The surface this binder covers mixes greasy side chains with several lysines and arginines, drawn from helices, strands and loops. It belongs to a YfiR family protein from Pseudomonadota, and the sequence shown may be one domain of it. What does such a surface ask of a small protein that is to sit on it?

Structures and outcomes alike are computed, not measured: each verdict reflects how favourably a structure prediction model rates that variant's interface.

Target: MKTALIYKLTKFVTWPERSAGMAPMFVLCVMGGEEMHDALQVLENRQVNNRSIRLLFLDSAEQEMEQCQLVYFSRNGRARIATYLGRLRDSATLTVGDAEGFAGDGGMVEITQHGRRLGFDINLSSAKRSGLSLAAPLLDLANIVEAP

Starting binder: SRIRRRLGDERLYRLFRKVALYIWLFYGPSFEPTVPGLTAEEAREDVRALARKHGVRVSEGEVDLLVEVTLDYFA

Backbone model:
Amino acid sequence: MKTALIYKLTKFVTWPERSAGMAPMFVLCVMGGEEMHDALQVLENRQVNNRSIRLLFLDSAEQEMEQCQLVYFSRNGRARIATYLGRLRDSATLTVGDAEGFAGDGGMVEITQHGRRLGFDINLSSAKRSGLSLAAPLLDLANIVEAP
Amino acid sequence: SRIRRRLGDERLYRLFRKVALYIWLFYGPSFEPTVPGLTAEEAREDVRALARKHGVRVSEGEVDLLVEVTLDYFA
């Protein structure tokens, strides 16, 4: 189940202070993945950087995407991933997805699976351009993707 | 720390920390530092995979020790 993994990732990410100081909540956004919606509700009891998590399901609230600190793109979502990555390019928003090629297409963290083994492909350049810092222990476990 | 002392080697301790983080991230079903049902076979596979990834040479005895420590850590 990827719900816990998404939350655990936030422990290794630092958002810019200006971004953190302007929002009262940590807005965790989800594109697609309706089968995960009930499981994701448990996150609203949790905090990231002393901010309570607010879930936002973008399939029905697309225009609120600029509020997001994190967007999870489900493989089975109906949204156009490339378009939304383009919209978020200059935002201090962590992008996480499990579709093959997500990191190569400009997403920051791709959840991968090779047989039984889960892992991360991380587009570090994309994260840095957005002002996000990813902690060394996370990067040590990841495959760093060189994207054009 | 008790784990560092038990492993007796900074190289093994650093590898253990990577293995423990990986297992917690991907196998932990909750936000707690526990992984119920972690098997010795699973821990061994992850010890070996991470040793290879990071170029850490480990003997069979060192793998056995890391597995034992890892299982105890998540018990």
């Amino acid at each position: 189940m990827k719900t816990a993994l998404i939350y655990k990732l936030t422990k290794f990410v630092t958002w810019p202070e200006r971004s953190a100081g302007m929002a009262p909540m940590f807005v965790l956004c989800v594109m697609g993945g309706e089968e995960m919606h009930d499981a994701l509700q448990v996150l609203e009891n949790r905090q990231v950087n002393n901010r309570s998590i607010r879930l936002l399901f973008l399939d029905s609230a697309e225009q609120e995407m600029e509020q997001c600190q994190l967007v999870y793109f489900s493989r089975n979502g109906r949204a156009r991933i490339a378009t939304y990555l383009g919209r978020l390019r200059d935002s201090a928003t962590l992008t996480v997805g499990d579709a093959e090629g997500f990191a190569g297409d400009g997403g920051m963290v791709e959840i991968t699976q090779h047989g039984r083994r889960l892992g991360f492909d991380i587009n570090l350049s994309s994260a840095k351009r957005s002002g996000l810092s990813l902690a060394a222990p996370l990067l040590d476990l990841a495959n760093i993707v060189e994207a054009p | 720390s008790r784990i560092r002392r038990r492993l007796g080697d900074e190289r093994l301790y650093r590898l253990f920390r990577k293995v423990a983080l990986y297992i917690w991230l991907f196998y932990g079903p909750s936000f707690e530092p526990t992984v119920p049902g972690l098997t010795a076979e699973e821990a061994r596979e992850d010890v070996r995979a991470l040793a290879r990834k990071h170029g850490v040479r480990v003997s069979e005895g060192e793998v056995d020790l890391l597995v034992e420590v890892t299982l105890d850590y998540f018990a």

The binder's second helix does much of the work. L21, W24, L25 and F26 pack against the target's greasy residues, among them L5, F12 and L141, while K18 forms a salt bridge, a pairing of opposite charges, with the target's D140. In the loop that follows, F31 rests on the target's A4, Y7, L43 and R46. On the third helix, E45 and D46 pair with the target's R116 and R117. This design is the first template; each variant is compared with the current template and replaces it only if it is predicted to bind better.

What happens if two greasy side chains on helix 2 become acidic and polar, L25->E and F26->N? L25 packs on the target's L5 and K8, and F26 on its L5, L118, G119 and F120. The modelled interaction gets much weaker, and the template stays. The model finds no placement it trusts, so there are no new contacts to read. A likely reason is that charge and polarity suit the greasy part of this surface poorly.

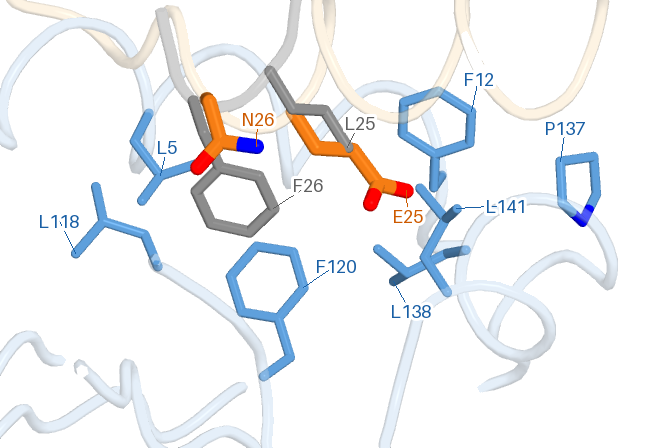
L25->E and F26->N laid onto the template's pose, old side chains gray, new ones orange, and target residues including L5, L118 and F120 blue. Throughout, dashed lines are the polar contacts of just the one model drawn; some don't hold up in repeat predictions, and the text doesn't count them.

Can W24 be exchanged for something slimmer while a grazing residue grows? The substitutions are W24->M and L50->W. W24, on helix 2, packs on the target's K8 and F12, and its backbone hydrogen-bonds to K8; L50, on helix 3, only brushes L141. This variant is much less likely to bind, by the model, and is set aside. Again no reliable placement emerges. Methionine is smaller than tryptophan and may cover less of F12, but the pair cannot be separated.

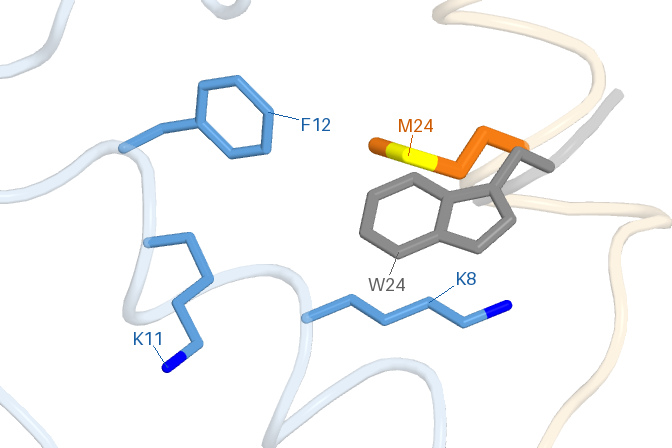
W24->M beside the target's K8, K11 and F12.

Does a bigger side chain at 25 help, if D46 also loses its charge? Here L25->W meets D46->Q. L25 touches the target's L5 and K8, while D46, on helix 3, forms a salt bridge with R117. Predicted affinity falls sharply, so the template holds. Yet W25 gathers more contacts, adding L9, F12, F120, L138 and L141, and Q46 keeps a hydrogen bond to R117. Glutamine is neutral, so the lost charge pairing may be part of the cost; more contacts do not guarantee a better prediction.

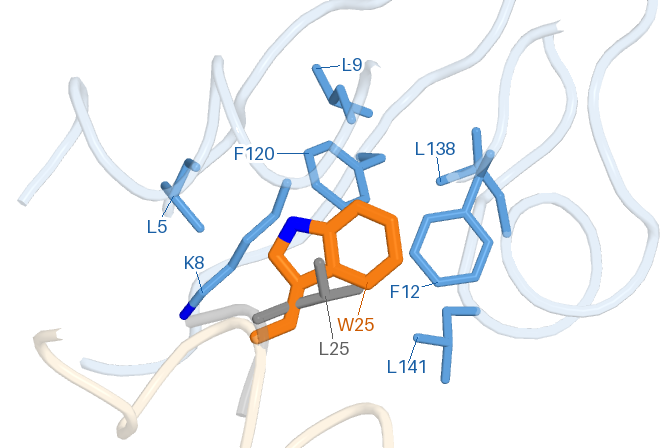
L25->W among the target's L5, K8, F12, F120 and L141.

Can residues that never touch the target matter? Consider R57->P, in a loop, and E68->R, on helix 4, neither with a steady target contact. This variant is predicted to bind better and becomes the template, carrying both substitutions. The new residues still touch nothing on the target. Elsewhere, Y27 now packs on and hydrogen-bonds to the target's R117, and F26 gains a backbone-to-backbone hydrogen bond with L118, while Y22 loses its hydrogen bond to the backbone of L118. The contacts do not show how the distant changes lead to this.

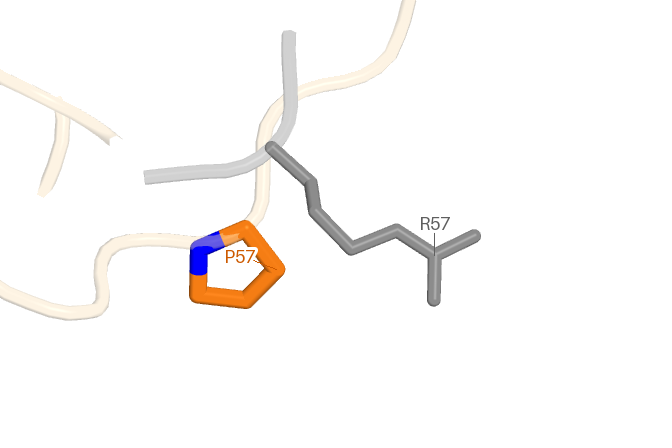
R57->P, with no target residue close enough to be drawn.

How much side chain does position 25 need? Try L25->A together with S30->M. L25 packs on the target's L5 and K8; S30, in the loop after helix 2, uses its backbone to hydrogen-bond to K8. The variant is predicted to bind far worse, and nothing is kept. The model offers no dependable pose. Alanine is much smaller than leucine, so lost greasy cover is a plausible cause, though S30->M may contribute.

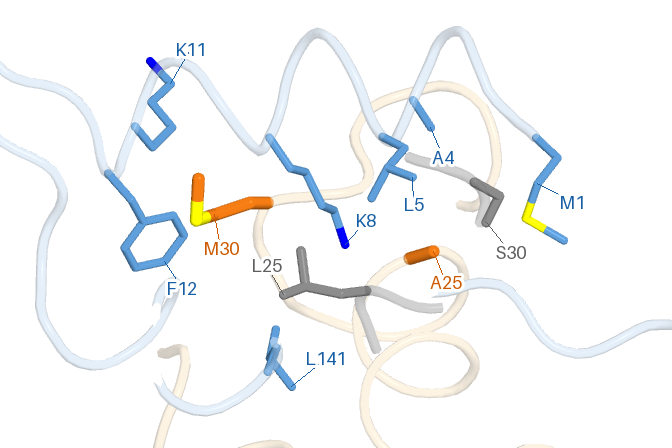
L25->A and S30->M near the target's L5, K8 and F12.

What if three contact residues change at once: L21->M, F26->N and F31->L? L21 packs on the target's F12, P137 and L141; F26 covers L5, L118, G119 and F120 and shares the backbone bond with L118; F31 sits on A4, Y7, V42, L43 and R46. The modelled interaction weakens greatly, and the template is unchanged. No placement is trustworthy enough to read. Polar asparagine probably suits F26's greasy neighbours badly, but the three effects cannot be told apart.

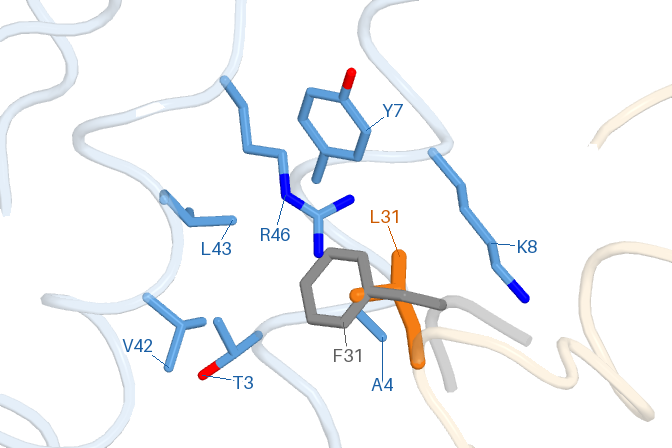
F31->L facing the target's A4, Y7, V42, L43 and R46.

Would histidine serve where a tyrosine meets arginines? The substitutions are Y27->H, at the end of helix 2, and G37->L, in a loop. Y27 packs on the target's R116 and R117 and hydrogen-bonds to R117; G37 merely grazes R116. Predicted affinity falls, though less steeply than in the earlier losses, and the template stays. H27 only skims R116, and L37 touches nothing steadily. Y22 regains its bond to the backbone of L118, but E45 loses its salt bridge with R117, a lost charge pairing that may explain some of the decline.

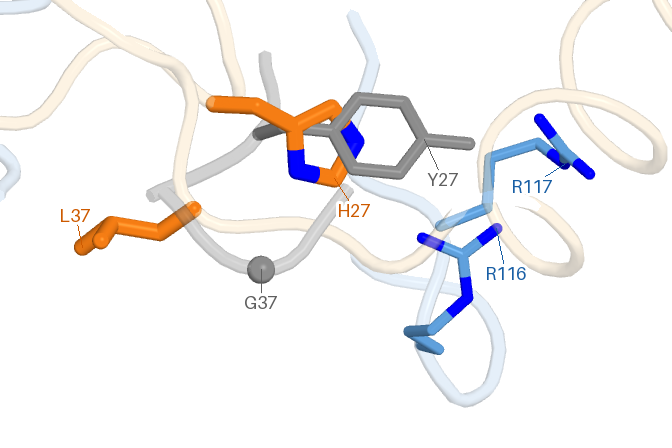
Y27->H and G37->L beside the target's R116 and R117.

Can F31 give way to an acid? The variant joins F31->D with L38->K, both in the loop region between helices 2 and 3. F31 packs on the target's A4, Y7, V42, L43 and R46, and L38 just reaches R116. By the model, binding becomes much less likely, and neither substitution is retained. No confident arrangement remains to describe. Aspartate cannot replace phenylalanine's greasy surface, which is the likelier problem, though L38->K also places a positive charge near an arginine.

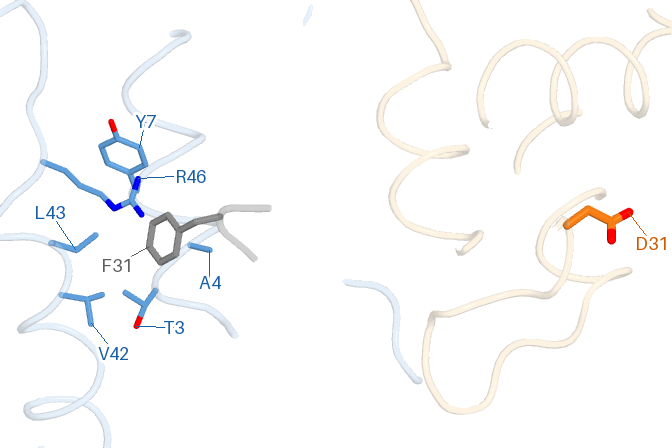
F31->D laid onto the template's pose, beside the target's A4, Y7, V42, L43 and R46.

And if position 27 becomes positive, facing arginines? Take I3->V, Y27->R and P29->S. I3, on helix 1, has no steady target contact; Y27 packs on the target's R116 and R117 and hydrogen-bonds to R117; P29, in the loop, packs on M1, L5 and L118. The modelled interaction gets stronger, and all three substitutions enter the template. R27 now lies close to R117, like charge near like, and S29 only skims A4. Y22 regains its bond to the backbone of L118, while E42 loses a salt bridge with R116. These contacts do not explain the gain, and no single substitution can claim it.

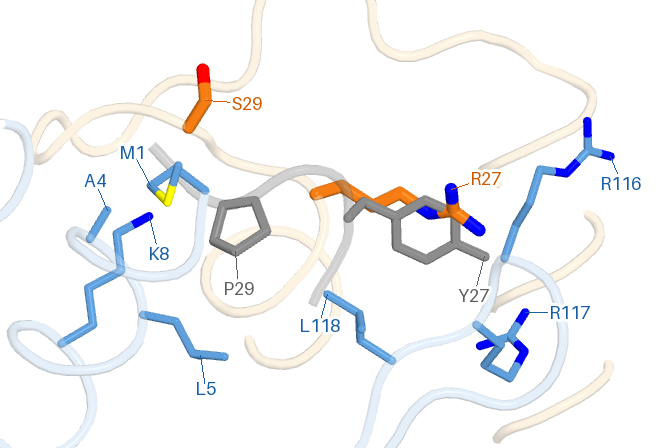
Y27->R and P29->S near the target's M1, L5, R116, R117 and L118.

Is alanine tolerable at 25 in this new template, if E45 is trimmed too? The substitutions are L25->A and E45->A. L25 packs on the target's L5 and K8, and E45, on helix 3, packs on R117 and forms a salt bridge with it. The result is predicted to bind far worse, so the template stands. A25 and A45 barely reach their old partners, even as F26 picks up L141. Alanine is small and uncharged, so lost cover and lost charge pairing are both plausible causes.

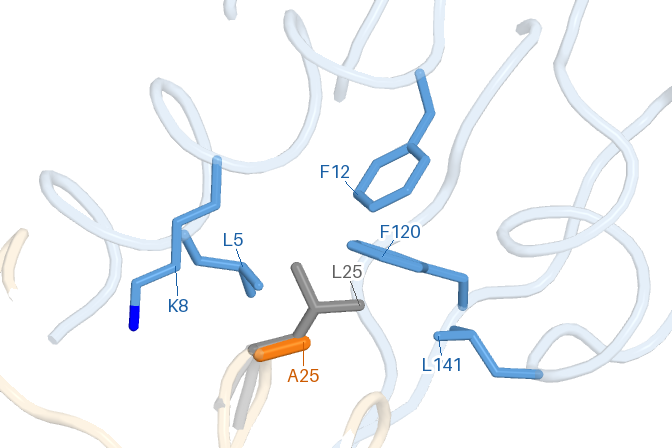
L25->A beside the target's L5, K8, F12 and L141.

Does Y22 need its hydroxyl? Try Y22->M with I23->A, both on helix 2. Y22 packs on the target's R117 and L141 and hydrogen-bonds to R117 and to the backbone of L118; I23 has no steady target contact. Predicted affinity rises, and the template takes both substitutions. M22 still packs on R117 and L141 but gives up the hydrogen bonds. Meanwhile L25 reaches F12, and F26 adds R117 and recovers its backbone bond with L118. Methionine's greasy side chain may suit L141, but I23->A could share in the gain.

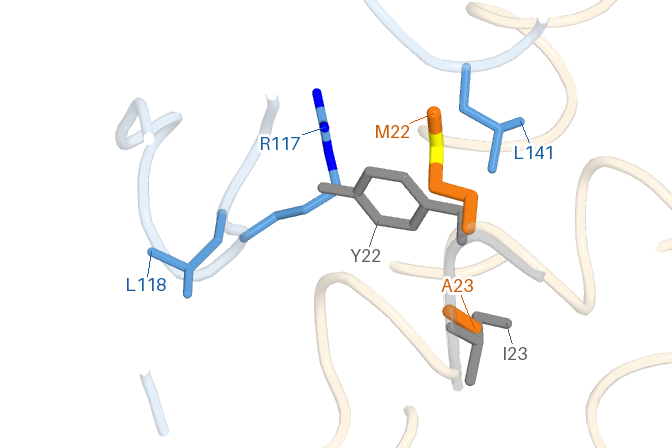
Y22->M and I23->A near the target's R117, L118 and L141.

Could a gentle swap at 25 be accepted alongside changes in charge? The variant carries L25->M, G28->K and E42->L. L25 packs on the target's L5, K8 and F12; G28, in the loop, grazes M1 and K8; E42, on helix 3, grazes R116. The modelled interaction becomes much weaker, and the template is kept. M25 holds its partners and adds F120, but K28 and L42 have no steady contact, and M22 and F26 both let go of R117. Two substitutions make the binder less acidic near basic residues, which may hurt.

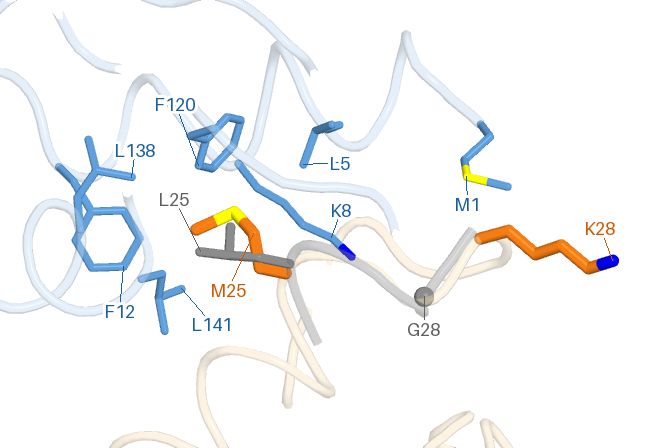
L25->M and G28->K around the target's M1, L5, K8, F12 and F120.

Will tyrosines do at both 22 and 24? Here M22->Y and W24->Y come with S30->N. M22 packs on the target's R117 and L141; W24 packs on K8 and F12, with a backbone hydrogen bond to K8; S30 makes a backbone bond to K8 as well. This variant is far less likely to bind, by the model, and is dropped. Y24 keeps the listed contacts of W24, but Y22 loses L141 and N30 loses K8. Tyrosine is smaller than tryptophan, which may matter at 24, though three changes are entangled.

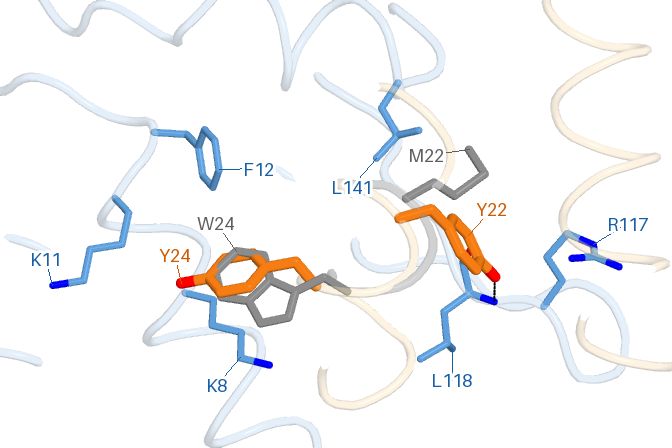
M22->Y and W24->Y beside the target's K8, F12, R117 and L141.

Does the improved template now forgive an acid at 31? Pair F31->D with E42->Q. F31 packs on the target's A4, Y7, V42, L43 and R46, and E42 lightly touches R116. Predicted affinity drops steeply, leaving the template as it is. D31 has no steady target contact, Q42 only grazes R116 and R117, and both M22 and F26 lose R117. The likely reason is that a charged side chain cannot stand in for phenylalanine's greasy ring.

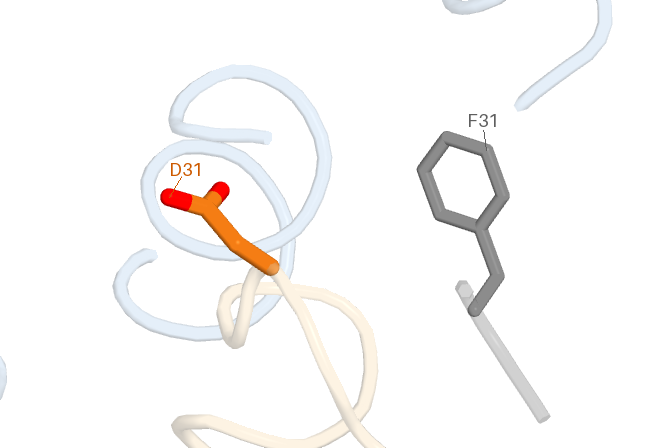
F31->D, with the template binder laid onto the variant's pose and no target residue close enough to be drawn.

Perhaps a greasy replacement at 31 fares otherwise? Consider F31->L with G28->A and D46->Y. F31 has the five partners just described, G28 grazes the target's M1 and K8, and D46 holds its salt bridge with R117. The variant is predicted to bind far worse and is not adopted. L31 still packs on A4, Y7 and R46 but loses V42 and L43; A28 touches nothing steadily; Y46 packs on R117 without a charge to offer. Leucine's smaller side chain may cover too little, though D46->Y could be as costly.

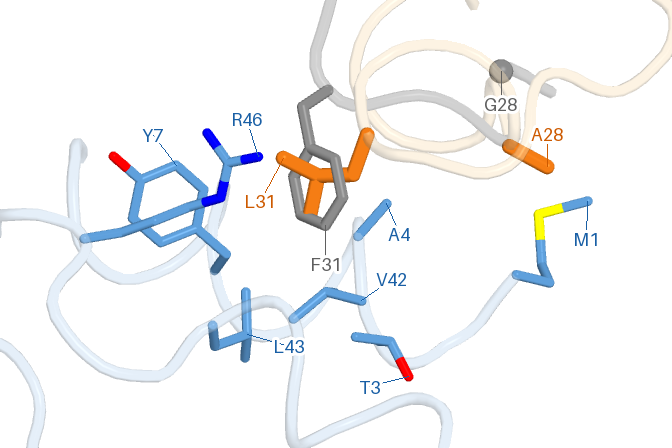
G28->A and F31->L near the target's M1, A4, Y7, V42 and L43.

Can an acid at 22 take over from the acid at 46? The substitutions are M22->E and D46->N. M22 packs on the target's R117 and L141, while D46 forms a salt bridge with R117. The modelled interaction gets much weaker, and the template remains. E22 does form a salt bridge with R117 and still packs on L141, and N46 hydrogen-bonds to R117; but F26 loses both its packing on R117 and its backbone bond with L118. One charge pairing replaces another, so the net gain in charge is probably small, and the contacts leave the size of the fall unexplained.

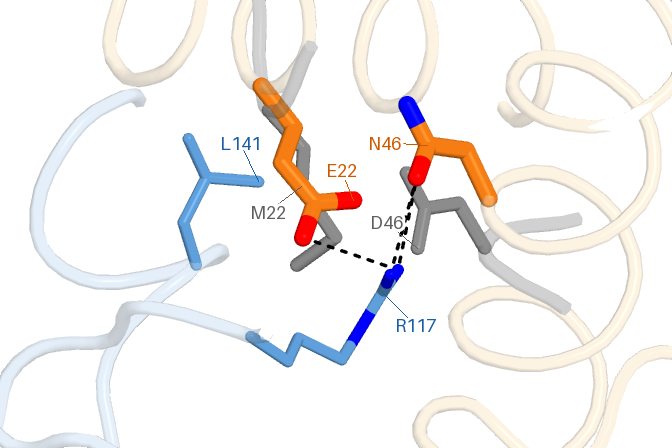
M22->E and D46->N beside the target's R117 and L141.

So which design stands at the end? It is the template that took up Y22->M and I23->A, on top of R57->P, E68->R, I3->V, Y27->R and P29->S. It is predicted to bind far better than the starting binder.

Best design: SRVRRRLGDERLYRLFRKVALMAWLFRGSSFEPTVPGLTAEEAREDVRALARKHGVPVSEGEVDLLVRVTLDYFA

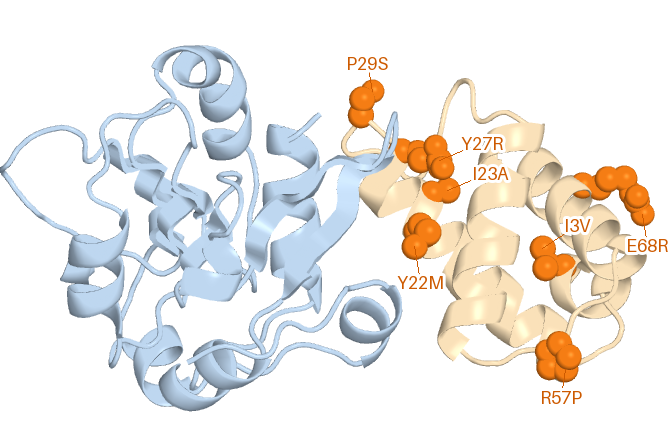
The whole complex, target pale blue and binder pale orange, with the side chains that differ from the start as orange spheres.

What, then, does this target want? The predictions favor a greasy core on helix 2: leucine at 25 against L5, K8 and F12, phenylalanine at 26 against L5, L118 and F120, and tryptophan at 24 against K8 and F12. Every replacement tried at these positions falls far behind, although always in company with other changes. They also favor phenylalanine at 31, where both leucine and aspartate accompany large losses. At 22, methionine looks better than tyrosine or glutamate, again with partners clouding the case.

Toward R117, an acid at 46 looks worth keeping, since glutamine, asparagine and tyrosine there all appear in much weaker variants. E45 may help in the same way, on thinner evidence. K18, K53 and H54 contact the target around D140 but are never varied, so their worth is untested. Arginine at 27 is a caution against simple rules: it sits near R117 in a variant that improves. What the predictions advise against is polarity or charge in the greasy core, side chains trimmed there, and the loss of the acid that faces R117.